Scientist: The target is a dirigent protein from Triticinae, the wheat group, or possibly one domain of it.

Its sequence: MTSSWMLLSLVFLLATSSARAGGFKHIHLYMHETFTGPNATLFSVVPPLHRGDNARFGMVGVLDDELRDGPGPRNSSLVGRFQSLFAFAGLVTPPGMQTATSLVFTAGQNAGSTLVMVGSIVSSEGPYETALVGGTGAFRMARGYCVLKAVWSPTPESTVYEVNLLLKLGGNLLAKMDAWKRTYAL

The starting 66-residue minibinder: MGLMNDYKSIEKKYKEDDKEKILRIDLISRKVNHDGEKAIAYAINVYYTDDKGERRRDSLAFFVKL

Where does the binder sit?

Colleague: Its N-terminal loop lies against hydrophobic target strands around Phe86 and Phe88, while its sheet meets target Phe35 to Ser44 and Val151 to Thr159. All structures and binding effects here are predictions from modelled interfaces, not measurements. Each variant is compared with the template, the best design so far.

Scientist: Weaker or stronger: the binder with Tyr47→Phe?

Colleague: Weaker, by prediction. Tyr47, on binder strand 3, only grazes target Ser44, yet removing its hydroxyl leaves no reliable pose. That marginal contact doesn't explain the loss.

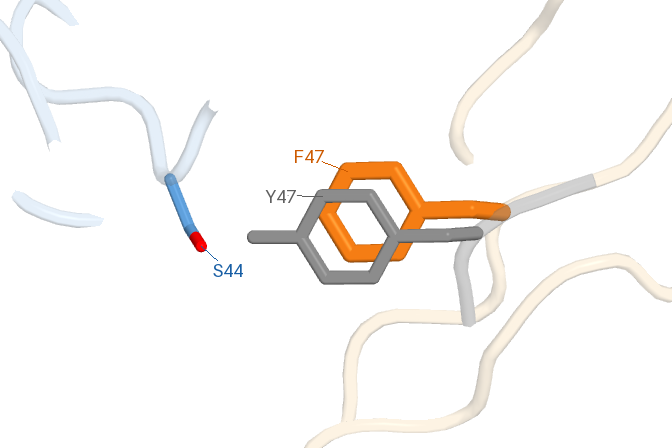
Tyr47→Phe beside target Ser44, with the old side chain gray, the new one orange and target residues blue. Dashes in these pictures mark polar contacts in a single prediction; the text counts only contacts that most of the models share.

Scientist: Does the Ala61→Ile variant retain, exceed or fall short of the template's binding?

Colleague: It is predicted to fall short. Ala61, on strand 4, rests against target Pro156 and Glu157. The variant's placement is uncertain, but a branched side chain may be too bulky there.

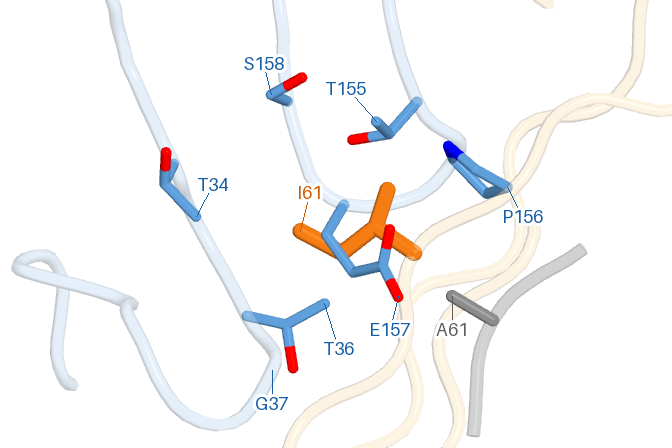
Ala61→Ile laid onto the template's pose, near target Thr36, Pro156 and Glu157.

Scientist: How would Phe63→Val change engagement with the target?

Colleague: It weakens the modelled engagement. The ring, on strand 4, covers target Ser153, Thr155 and Pro156. Valine probably cannot span that surface, though there is no dependable pose to check.

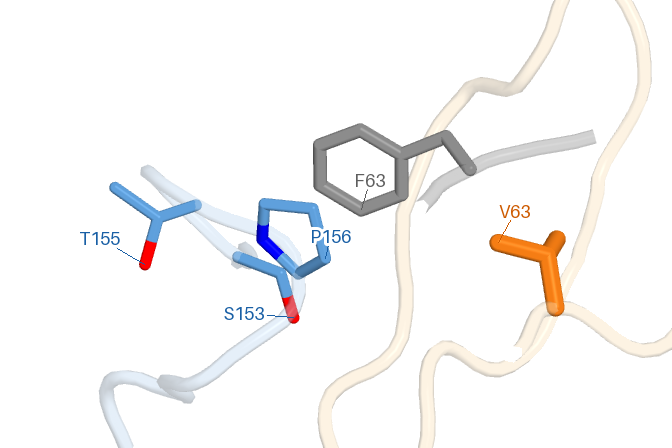
Phe63→Val overlaid on the template's pose, with target Ser153, Thr155 and Pro156.

Scientist: Does Asn33→Ile hurt binding?

Colleague: Yes, it hurts predicted binding. Asn33, on strand 2, hydrogen-bonds to the backbone of target Val151 and pairs backbone to backbone with Ser153. The new geometry is unresolved, but isoleucine's side chain cannot hydrogen-bond, a plausible cause.

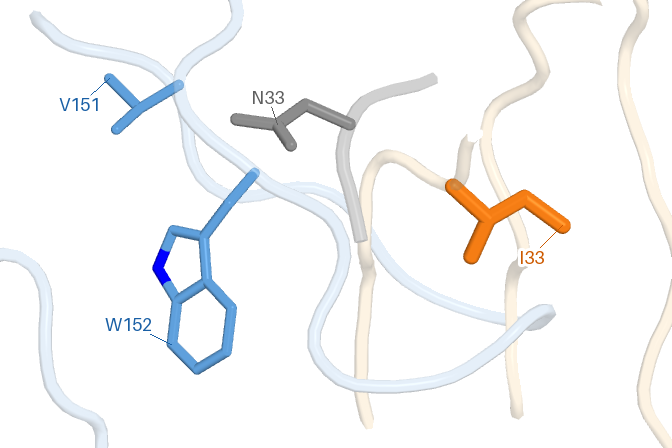
Asn33→Ile laid onto the template's pose, beside target Val151 and Trp152.

Scientist: Suppose Phe63→Met goes in. What happens to binding?

Colleague: Computed binding decreases, and no clear pose emerges. Neither flexible methionine nor short valine substitutes for the ring against target Ser153, Thr155 and Pro156, suggesting that its flat shape matters beyond hydrophobicity.

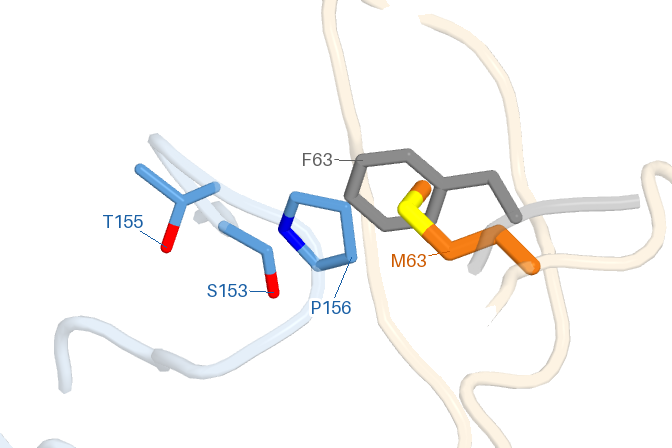
Phe63→Met with target Ser153, Thr155 and Pro156.

Scientist: Evaluate Leu3→Phe: better binder, worse or equivalent?

Colleague: A better binder, as modelled. Leu3, in the N-terminal loop, nestles among target Leu42, Met59, Phe86 and Phe88, its backbone hydrogen-bonded to Arg56. Phenylalanine keeps all that and reaches Ser44, probably filling the hydrophobic patch more fully. Elsewhere, binder Met1 changes partners and binder Ala41 meets target Pro156. This variant becomes the template.

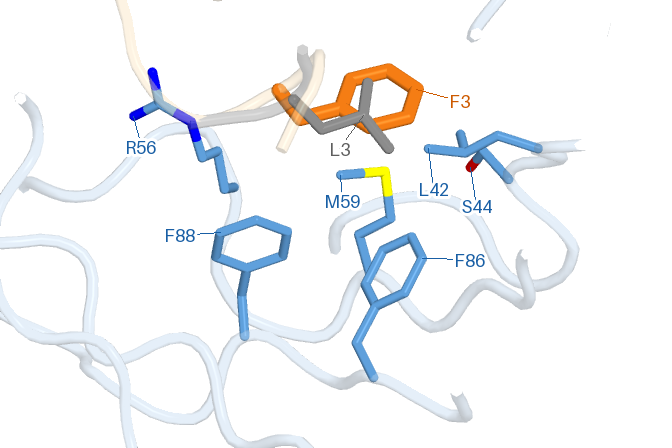
Leu3→Phe among target Leu42, Ser44, Arg56, Met59, Phe86 and Phe88.

Scientist: Is the binder weaker or stronger with Ala61→Met?

Colleague: Far weaker in the prediction, with no trustworthy pose. Like isoleucine, methionine is larger than alanine, so limited room beside target Pro156 and Glu157 is a likelier explanation than branching alone.

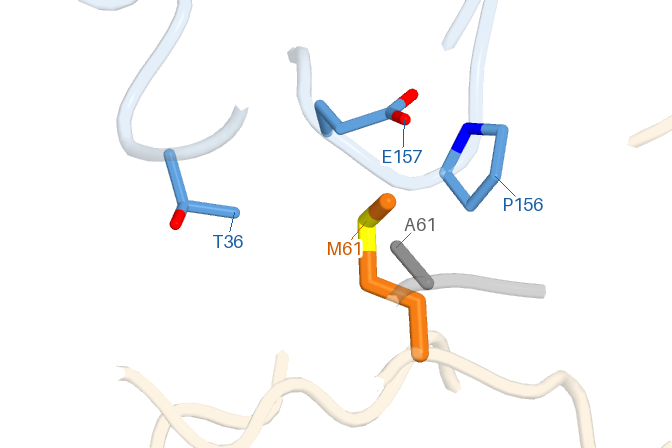
Ala61→Met overlaid on the template's pose, near target Thr36, Pro156 and Glu157.

Scientist: Does Arg30→Lys retain, exceed or fall short of the template's binding?

Colleague: It is expected to fall far short. Arg30, on strand 2, lies against target Phe35 and hydrogen-bonds to Thr159 and the Pro156 backbone. The variant cannot be placed confidently. Since lysine keeps the charge, arginine's reach and branched hydrogen-bonding head probably matter.

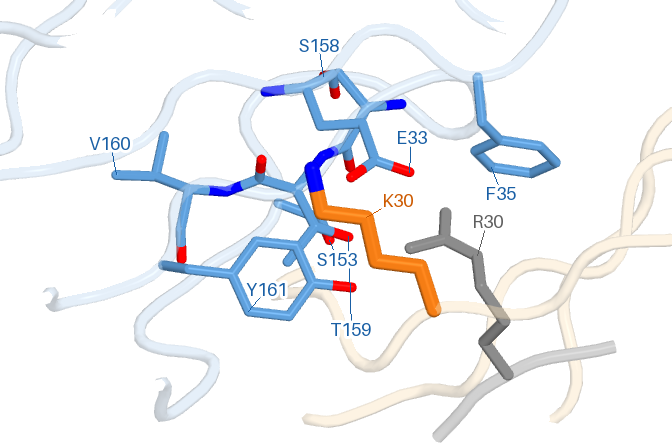
Arg30→Lys laid onto the template's pose, near target Phe35, Ser153, Ser158 and Thr159.

Scientist: How would Asn45→Asp change engagement?

Colleague: It strengthens predicted engagement. Both residues, on strand 3, hydrogen-bond to target Thr36. A carboxylate may accept that bond more strongly, but the contacts alone don't explain the gain, and binder Met1, Phe3 and Tyr7 even lose some packing. Asp45 joins Phe3 in the template.

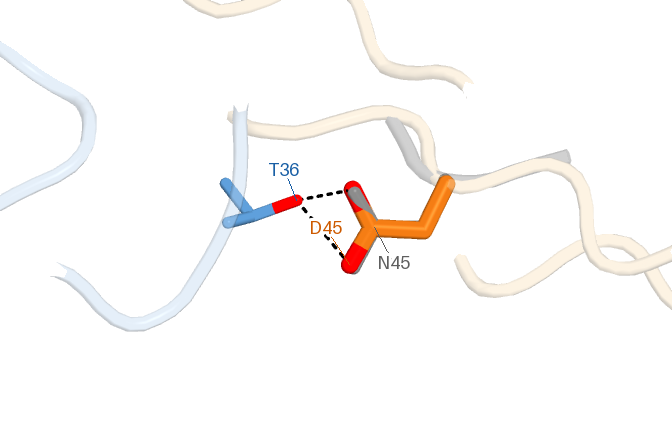
Asn45→Asp beside target Thr36.

Scientist: Does Phe62→Tyr hurt binding?

Colleague: Yes, modelled binding suffers. Either ring, on strand 4, merely brushes target Pro156. However, the binder shifts, separating its Met1 from target Met97 and its Tyr7 from target Pro48 and Arg56. Why a hydroxyl would cause this is unclear.

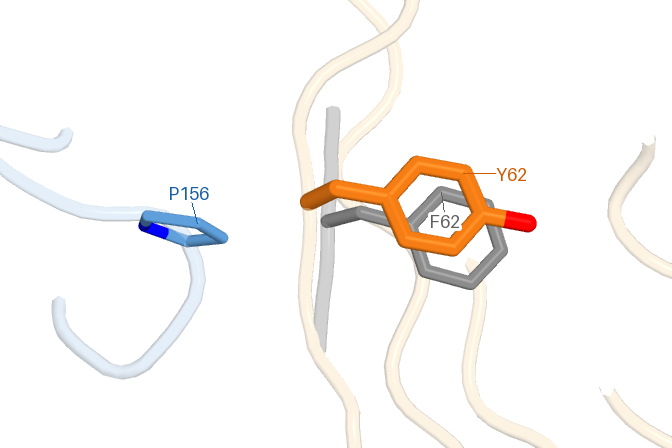
Phe62→Tyr beside target Pro156.

Scientist: What happens to binding if Ala41→Thr is introduced?

Colleague: Predicted binding stays about the same. Threonine, on strand 3, keeps alanine's packing against target Pro156 and adds a hydrogen bond to its backbone. Binder Arg30 loses its own bond to that backbone, and other contacts come and go, so the changes may cancel. The template keeps alanine.

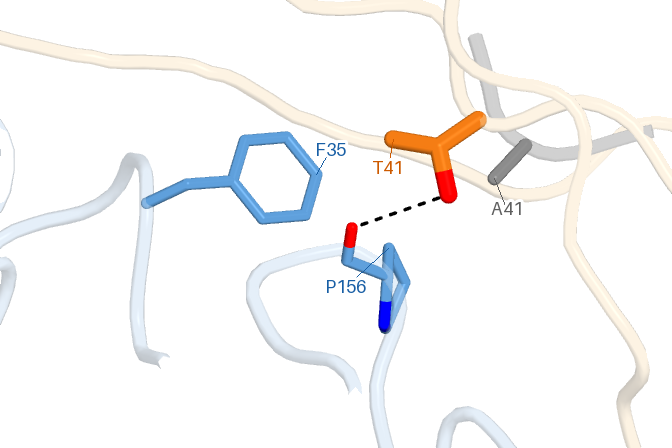
Ala41→Thr with target Phe35 and Pro156.

Scientist: Is the Arg57→Ala variant better, worse or equivalent?

Colleague: A far worse binder, by prediction. Arg57, on strand 4, hydrogen-bonds to the backbones of target Phe35 and Leu42 and leans on Phe43. Alanine, presumably too short, makes no lasting contact. Binder Arg24 also lets go of target Ser44 and Pro47.

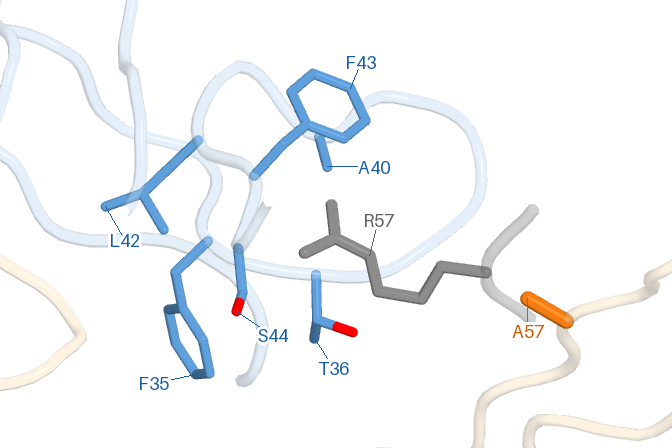
Arg57→Ala near target Phe35, Leu42, Phe43 and Ser44.

Scientist: Weaker or stronger with Tyr7→Ile?

Colleague: Much weaker, as computed. Tyr7, on strand 1, lies against target Pro48, Ala55 and Arg56, whereas isoleucine finds no steady partner. The pose shifts, and binder Met1, Arg30 and Ala43 lose contacts, suggesting that the ring helps seat the whole binder.

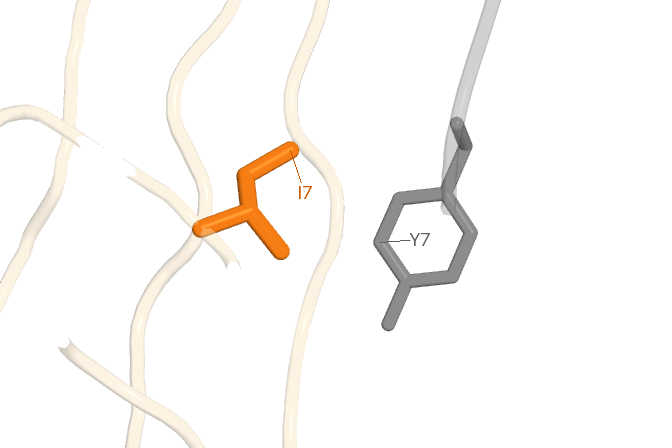
Tyr7→Ile with the template laid onto the new pose and no target residue near enough to draw.

Scientist: Does Ser59→Asn retain, exceed or fall short of the template's binding?

Colleague: Its predicted binding falls short. Ser59, on strand 4, touches target Thr36 and hydrogen-bonds to the Gly37 backbone. Asparagine only rests against Gly37, so the short hydroxyl seems to suit this spacing better than a longer amide.

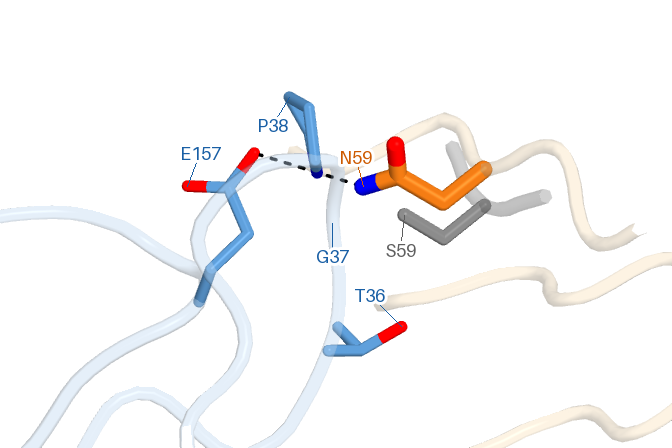
Ser59→Asn with target Thr36, Gly37, Pro38 and Glu157.

Scientist: How would Asn5→Gly change engagement?

Colleague: It strengthens the modelled engagement. In the template's N-terminal loop, Asn5 just skims target Ser124. Glycine makes a backbone hydrogen bond to target Arg56, as Asn5 does in the starting design, perhaps because its flexibility lets the loop settle. Binder Met4 gains target Pro95, and binder Ser59 switches its hydrogen bond from target Gly37 to Thr36. The replacement is kept.

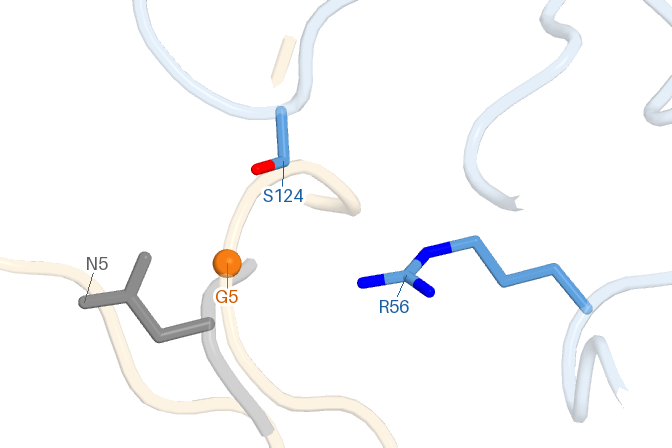
Asn5→Gly with target Arg56 and Ser124.

Scientist: Which design ranks highest overall?

Colleague: The one combining Leu3→Phe, Asn45→Asp and Asn5→Gly. It is predicted to bind far better than the start, with a confidently modelled interface.

Its sequence: MGFMGDYKSIEKKYKEDDKEKILRIDLISRKVNHDGEKAIAYAIDVYYTDDKGERRRDSLAFFVKL

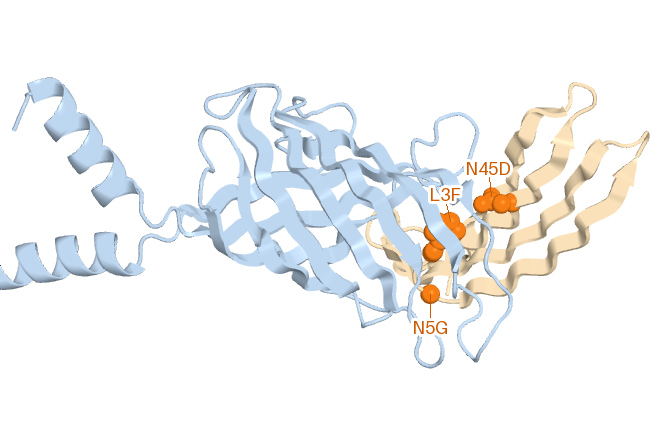
The final complex, with the target pale blue, the binder pale orange and the replacements Phe3, Gly5 and Asp45 as orange spheres.

Scientist: So what does this target want from a binder?

Colleague: The predictions favor aromatic rings at binder positions 3, 7 and 63: phenylalanine against target Phe86 and Phe88, tyrosine beside target Pro48 and Arg56, and phenylalanine across target Ser153 to Pro156. They also favor glycine at binder position 5.

On the binder's sheet, they favor well-spaced hydrogen bonds: Arg30, Asn33 and Arg57 reaching the target's backbone, with Asp45 and a small Ser59 at target Thr36. Binder position 61 does best small, while 41 tolerates threonine without benefit.

The largest predicted losses come from methionine at 61, lysine at 30, alanine at 57 and isoleucine at 7. Swapping tyrosine and phenylalanine at binder positions 47 or 62 is also disfavored, however lightly those rings touch the target.